The target was a bacterial protein of the AbiEii/AbiGii toxin family of nucleotidyl transferases. The site on it combined a helical surface with a neighboring strand, and the binder was a 124-residue nanobody.

Target sequence: MPDGPWQGLFRHALTLIDEIRIHGTANPFWTFGGGTVLMLRYGHRMSKDIDIFVPNPQYLGYVKSRISDAASDITTDYEEHAEFVKLVLPDGEIDFVVSRNLTTPGFDEWTLMDHPMKVETAAEIVAKKMWHRGDRPTARDLFDLSLVIEREPDSLMAAGGVPDSPSRNLSANPGRAPRFPAAALQ

Starting nanobody: QVQLVESGGGLVQPGGSLRLSCAASGFTLSNYLMGWFRQDPGKEREFVAALKAKFGITAYADSVKGRFTISRDNAKNTLYLQMNNPKPEDTAVYYCARGRYYGNMYRASTYDYWGQGTQVTVSS

Predicted starting complex, target first:
């Protein structure tokens, strides 16, 4: 079966995750999330950009095109920030974002493209969207939220203790979650 | 008329292998959530494995991970469960099921059509 646009980007993301494993930490914890995982769960809209969440900002150092030959071979067009790295390709974007799970459980274990992995639950996906963009939701964010409310209300009720938008928590607290890049929420 | 017909059950030795088949008719298998469940007498149906063929997603119960593989043949509109290294606790009636694409794939209530079941017995 021919690959769709998200599968090609995801193979690149797996190569970049290998950089963390090879040059950093054996068995790094990461999750696959964002709008593309919601598409995989619901089939409701097209999505292609890849969002990888990692708990440790040091992991970002291994996926920067300036430092990693593997990342540079994939693309030299990237944005580097303290809490995320965005790699830009002709087909779309791959984001590595420092974030913790906001809900419990925050992920399911699936096998996808012959790789076992942790994929965010629908509740975790919308919790992260609200945490990072709660004061400026896109129309897509609101559509995704309304769909999760319709289809999995019990999961959202269990997640009701998720903190308010980071915009209300933008005081000088260095432990706050980073702003989620707009492309990660497509 | 949606139909799911399981076959391939029988007696198997521990450490051996067995492949279950589920012939689907009345719908295109790749457009739906497909699952395998199993049931001991007097117990609730237990999730074994699920497949969303549209995006190549598979999921497994912890008790069968690494031993069982769910797959399909789109040309034959048939779902499979490859059972490697079966254990006596895998003895059950196995059911093929079709469900809504969304929802909790691990719960039997997500699935709206079921086969008649096929017995698998793993000798102790």
């Amino acid at each position: 079966m021919p690959d769709g646009p998200w599968q090609g980007l995801f193979r690149h993301a797996l190569t970049l995750i290998d950089e963390i494993r090879i040059h950093g930490t054996a068995n790094p914890f990461w999750t696959f999330g964002g709008g593309t995982v919601l598409m995989l769960r619901y089939g409701h809209r097209m999505s292609k950009d890849i969002d990888i969440f990692v708990p440790n900002p040091q992991y970002l150092g291994y996926v920067k095109s300036r430092i990693s030959d593997a990342a540079s071979d994939i693309t030299t067009d990237y944005e580097e920030h303290a809490e995320f790295v965005k790699l830009v390709l002709p087909d779309g974007e791959i984001d590595f974002v420092v974030s913790r799970n906001l809900t419990t459980p925050g992920f399911d274990e699936w096998t996808l493209m012959d790789h076992p992995m942790k994929v965010e639950t629908a509740a975790e996906i919308v919790a992260k969207k609200m945490w990072h963009r709660g004061d400026r939701p896109t129309a897509r964010d609101l559509f995704d939220l309304s769909l999760v409310i319709e289809r999995e209300p019990d999961s959202l009720m269990a997640a009701g203790g998720v903190p308010d938008s980071p915009s209300r928590n933008l005081s000088a607290n260095p432990g706050r979650a980073p702003r989620f890049p707009a492309a990660a929420l497509q | 008329q949606v139909q799911l017909v399981e076959s391939g059950g029988g007696l198997v030795q521990p450490g051996g292998s067995l492949r279950l088949s589920c012939a689907a008719s009345g719908f295109t298998l790749s457009n739906y959530l497909m699952g395998w469940f199993r049931q001991d007498p007097g117990k609730e149906r237990e999730f074994v494995a699920a497949l969303k063929a549209k995006f190549g997603i598979t999921a497994y119960a912890d008790s069968v991970k690494g031993r069982f593989t769910i797959s399909r043949d789109n040309a034959k509109n048939t779902l499979y469960l490859q059972m490697n290294n079966p254990k006596p606790e895998d003895t059950a009636v196995y059911y093929c099921a079709r469900g809504r694409y969304y929802g909790n794939m691990y719960r039997a209530s997500t699935y709206d059509y079921w086969g008649q079941g096929t017995q698998v017995t793993v000798s102790s």

Every structure and change in binding described here was computed, and none was measured. Residues are numbered sequentially along each chain, without an antibody numbering scheme.

In the starting model, the nanobody's CDR2 and CDR3 loops met target residues W6, M39 to Y42 and R151 on the helices, and W110 and T111 on the strand. The binder's framework residue K65 formed a salt bridge with target E109. Each trial altered the running best and was compared with it.

## Trial 1: Y106->F

The substitution Y106->F in the binder's CDR3 came out ahead in the prediction and was carried forward. The tyrosine had only grazed target D108, E109 and W110, whereas phenylalanine settled against D108. Removing the hydroxyl may have let the ring approach the strand without burying a polar group.

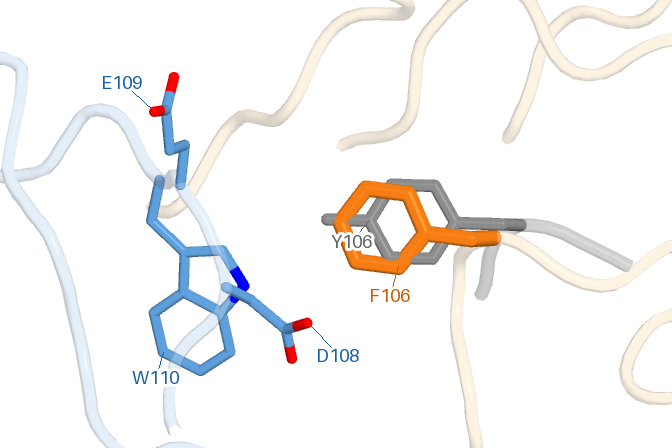
Y106->F beside target D108, E109 and W110, with the old side chain in gray, the new one in orange and target residues in blue. Only one of the repeated predictions is pictured each time, with dashes for its possible hydrogen bonds; the text counts only contacts that most of the models share.

## Trial 2: Y102->R

Y102->R, also in CDR3, was predicted to weaken binding and was dropped. The tyrosine had rested against target Y42 and R151. Arginine kept those contacts and added a hydrogen bond to the backbone of Y42, but it brought a positive charge close to R151. That repulsion plausibly outweighed the new bond.

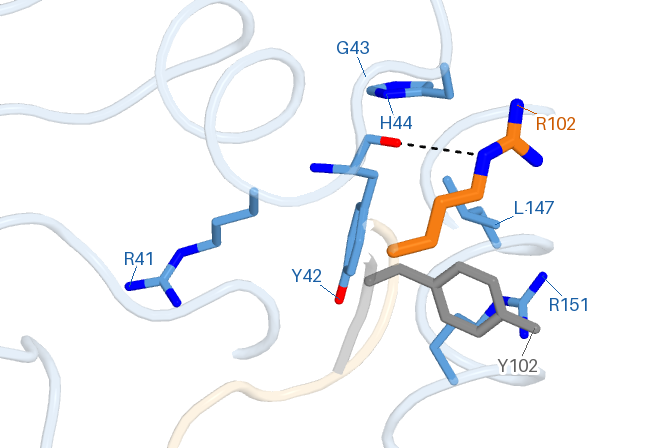
Y102->R among target residues including Y42 and R151.

## Trial 3: Y101->L

The calculation disfavored Y101->L in CDR3. In the running best, the tyrosine lay against target R41 and Y42, while leucine found no lasting contact.

The effects spread. Binder Y102 gained contact with target G43 but lost R151, binder F55 lost target M39, and binder G103 formed a backbone hydrogen bond with target R41. The new contacts apparently did not make up for the losses, and Y101 stayed.

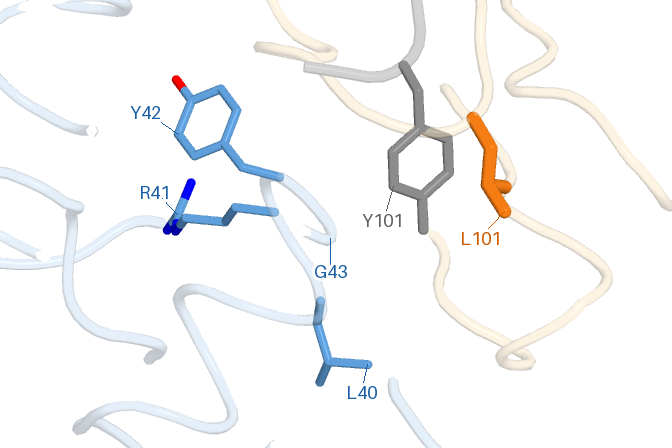
Y101->L with target L40, R41, Y42 and G43.

## Trial 4: Y101->K

At the same position, Y101->K came out far behind. The nanobody could no longer be placed on the target with confidence, so there were no new contacts to inspect. A flexible lysine lacks the flat face that tyrosine had offered target R41 and Y42, and its charge may have been unwelcome near R41.

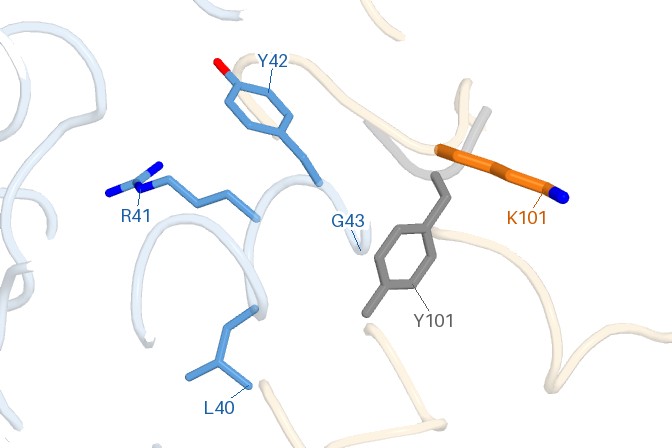
Y101->K next to the target stretch from L40 to G43.

## Trial 5: F106->M

F106->M in CDR3 was predicted to weaken binding, so phenylalanine remained. Its ring had leaned on target D108, but methionine made no consistent contact. Together with the tyrosine result, this suggested that the position suited a rigid, nonpolar ring, and that hydrophobicity alone was insufficient.

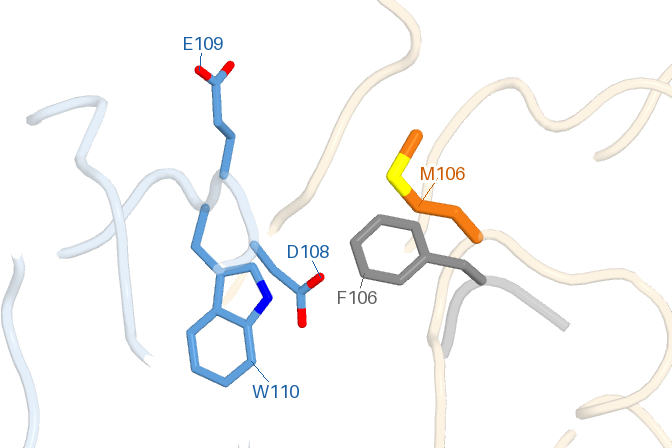
F106->M alongside target D108, E109 and W110.

## Trial 6: G56->K and Y101->R

Pairing G56->K in CDR2 with Y101->R in CDR3 was strongly disfavored by the calculation. The glycine had brushed target M1, T111, L112 and M113, and the tyrosine had lain against R41 and Y42. The variant had no reliable bound arrangement. Crowding at position 56 or a positive charge near target R41 could have been responsible, but the trial could not separate them.

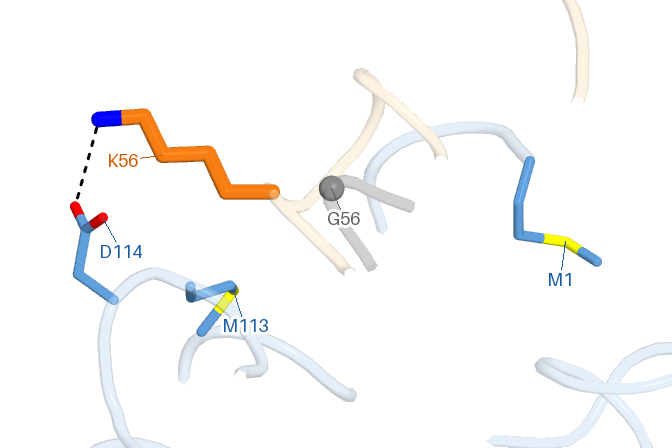
G56->K with target M1, M113 and D114.

## Trial 7: K54->L and I57->V

The CDR2 substitutions K54->L and I57->V together fell far behind in the prediction. The lysine had scarcely reached target M1, while the isoleucine had nestled against L40 and W110. No convincing complex emerged afterward. The shorter valine may have left a gap, although a cost from changing the lysine could not be excluded.

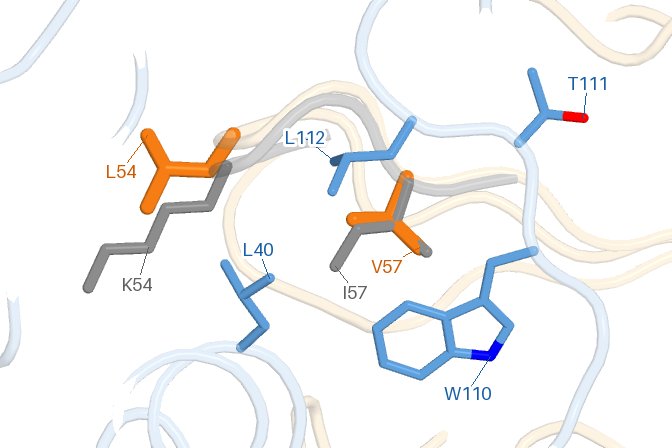
I57->V and K54->L laid onto the earlier design's pose, with target L40, W110, T111 and L112.

## Trial 8: Y101->V

Y101->V in CDR3 was predicted to weaken binding greatly, and the nanobody's placement became uncertain. Valine is short and branches near the backbone, so it probably could not reach across target R41 and Y42 as tyrosine had. Because valine and leucine are neutral, charge alone could not account for the losses at this position.

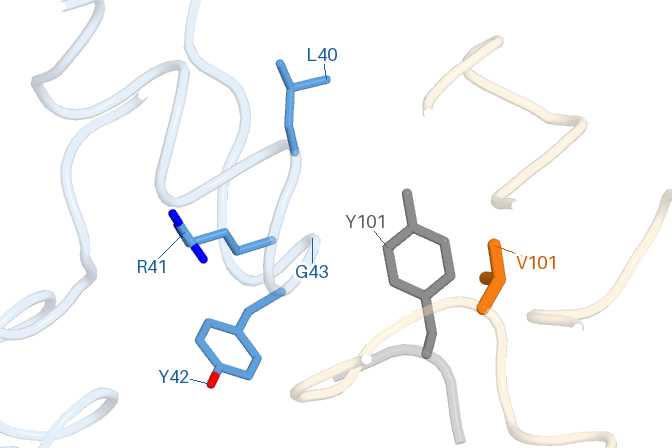
Y101->V near target L40, R41, Y42 and G43.

## Trial 9: F55->L

The calculation heavily disfavored F55->L in CDR2. Phenylalanine had sat against a hydrophobic patch formed by target W6, M39 and L40, and the leucine variant gave no dependable binding geometry. Leucine is also nonpolar, which suggested that the patch needed the size or flat shape of the ring.

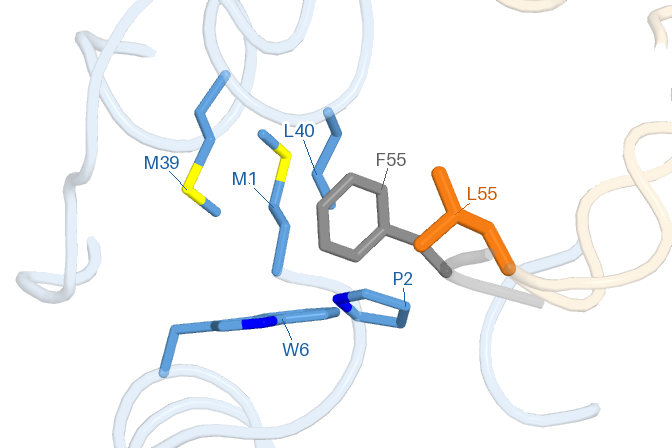
F55->L with target M1, P2, W6, M39 and L40.

## Trial 10: F55->G and I57->T

Combining F55->G and I57->T in CDR2 left the design far behind in the prediction, with no trustworthy pose. Glycine removed the side chain that had covered target W6, M39 and L40. Threonine put a smaller, more polar group where isoleucine had met L40 and W110. Either change could have undermined the hydrophobic center of the interface.

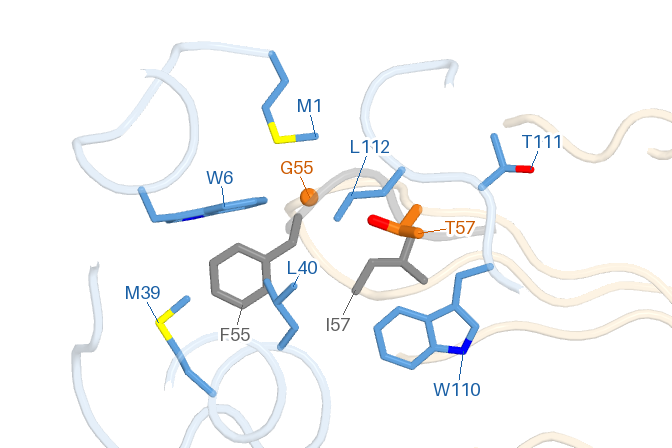
F55->G and I57->T overlaid on the earlier design's pose, with target residues including W6, M39, L40 and W110.

## Trial 11: F55->D and G56->E

Much weaker binding was predicted for F55->D with G56->E in CDR2, and the model could not settle on a complex. Aspartate would be costly to bury against target W6, M39 and L40, where the ring had been. Glutamate added bulk and charge where glycine had lightly touched the target. Their separate effects remained unknown.

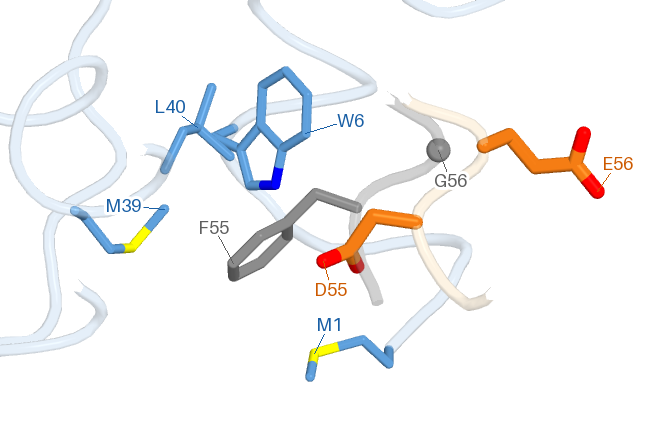
F55->D and G56->E beside target M1, W6, M39 and L40.

## Trial 12: I57->F

I57->F in CDR2 was strongly disfavored by the calculation. Isoleucine had bridged target L40 on the helix and W110 on the strand, but with phenylalanine the nanobody had no clear position. The ring was perhaps too large or the wrong shape for that space. The running best still carried only Y106->F.

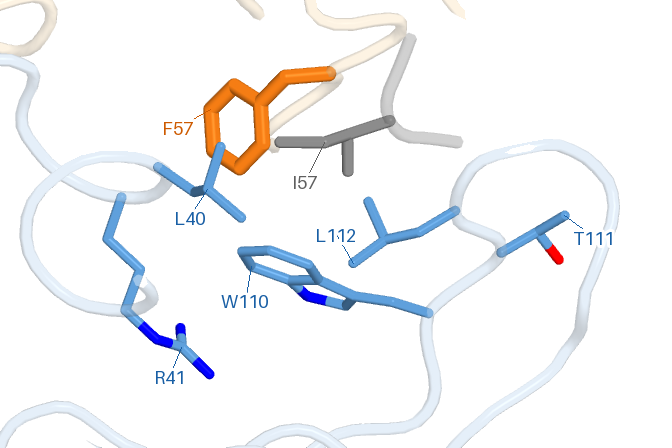
I57->F among target L40, R41, W110, T111 and L112.

## Trial 13: S30->D and N31->D

In CDR1, S30->D and N31->D were together predicted to strengthen binding, and both joined the running best. Neither position made a lasting contact with the target before or after. The pair made the loop more negative, but the contacts did not explain the gain, and neither substitution could be credited alone.

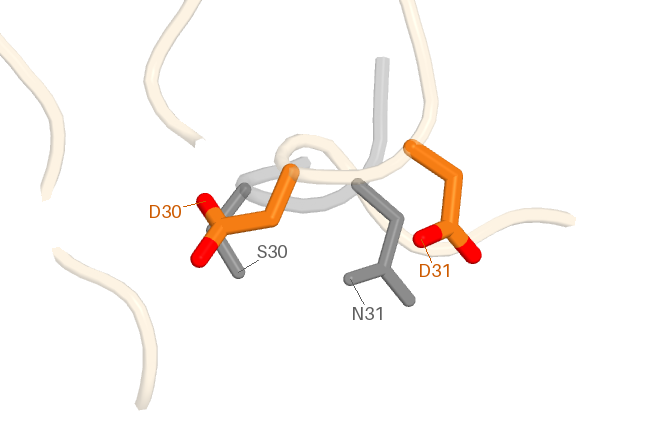
S30->D and N31->D, with no target residue close enough to be drawn.

## Trial 14: K52->W

K52->W in CDR2 came out far behind the new running best in the prediction. The lysine had donated hydrogen bonds to the backbone of target L40 and R41, and the variant could not be positioned reliably. Tryptophan has a donor of its own, but its bulky, rigid ring probably could not reach the carbonyls as a slender lysine did.

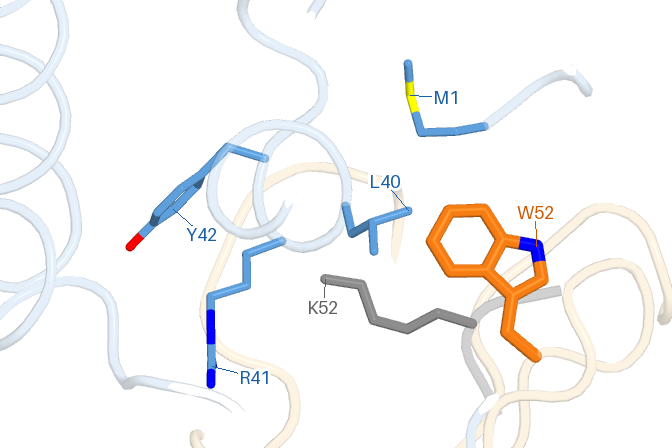
K52->W with target M1, L40, R41 and Y42.

## Trial 15: R100->E

The calculation favored R100->E in CDR3, and it was kept. Neither side chain engaged the target steadily. Nearby, however, binder Y101 regained a hydrogen bond to the backbone of target L40, seen in the starting model, while binder K52 lost its bond to that residue. The charge reversal may have acted indirectly by adjusting the loop, though the contacts did not establish a cause.

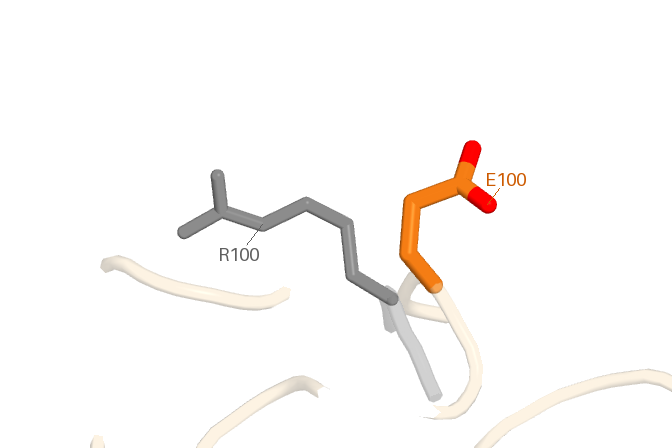
R100->E, with no target residue near enough to appear.

## Trial 16: Y101->N

Y101->N in CDR3 was predicted to weaken binding sharply, leaving no credible bound structure. The tyrosine had been bonding to the backbone of target L40 while resting against Y42. Asparagine can also form hydrogen bonds, but it likely lacked the reach and the aromatic surface to do both jobs.

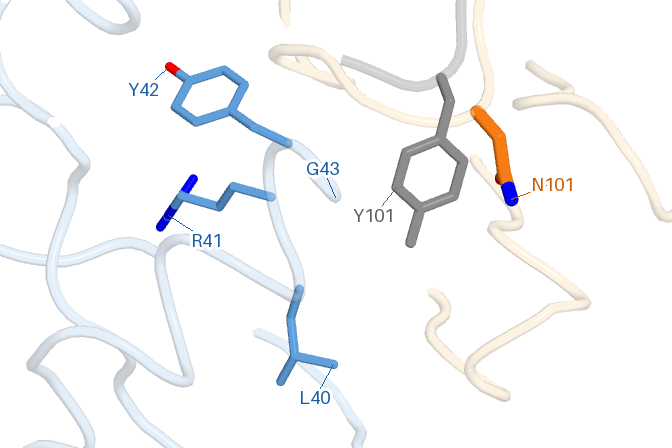
Y101->N beside target L40, R41, Y42 and G43.

## Trial 17: T58->P

With T58->P in CDR2, the design came out far behind in the prediction. The threonine's backbone had been hydrogen-bonded to that of target T111, and the proline variant had no well-defined pose. Proline lacks a backbone NH and restricts the chain's shape, either of which could have disrupted pairing with the target strand.

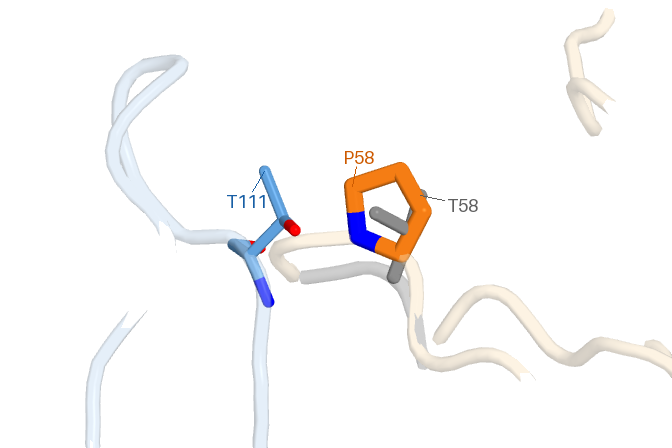
T58->P laid onto the earlier design's pose, with target T111.

## Trial 18: A59->Y

The calculation strongly disfavored A59->Y in CDR2. Alanine had only skimmed target E109 and W110, and with tyrosine the complex could not be modelled confidently. There may have been too little room for a ring so close to the paired backbones, since a light contact need not mean an empty pocket.

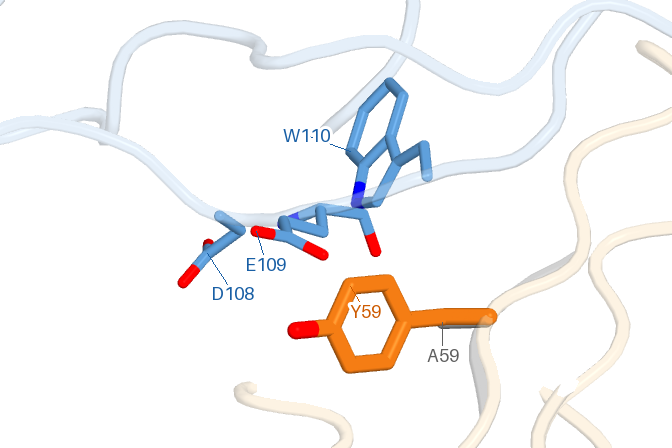
A59->Y overlaid on the earlier design's pose, with target D108, E109 and W110.

## The final design

The overall best was the design from trial 15, carrying S30->D, N31->D, R100->E and Y106->F. It came out far ahead of the start in the prediction, although confidence in its modelled interface was moderate.

Final nanobody: QVQLVESGGGLVQPGGSLRLSCAASGFTLDDYLMGWFRQDPGKEREFVAALKAKFGITAYADSVKGRFTISRDNAKNTLYLQMNNPKPEDTAVYYCARGEYYGNMFRASTYDYWGQGTQVTVSS

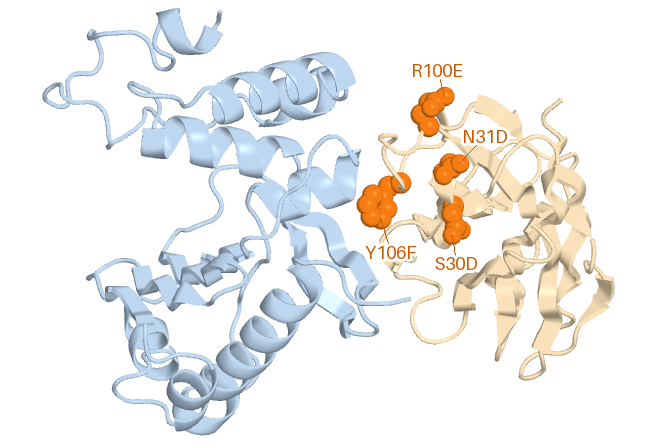
The whole final complex, with the target in pale blue, the binder in pale orange and side chains that differ from the start as orange spheres.

## What this target wants from a binder

The predictions favored a closely fitted hydrophobic center in CDR2, with the binder's aromatic F55 against target W6, M39 and L40, and its branched I57 against L40 and W110. Around that center, they favored a slender donor, K52, reaching the backbone of target R41, a backbone at position 58 able to pair with target T111, and a small residue at 59.

In CDR3, the calculation preferred aromatic rings. Binder Y101 bonded to the backbone of target L40 and lay against Y42, and every replacement tried was disfavored. Binder Y102 offered an uncharged surface to target Y42 and R151, while F106 suited the spot beside target D108 better than tyrosine or methionine.

The binder's M105 against target W110 and its K65 salt bridge to E109 persisted but were never varied. Neither was binder D62, which ended up near the like charge of E109. Away from direct contact, the aspartate pair at 30 and 31 and glutamate at 100 were favored for reasons that remained unclear.

The predictions argued against giving up the rings at binder positions 55 and 101, adding bulk at 52, 57 or 59, putting proline at 58, and placing a positive charge beside target R151.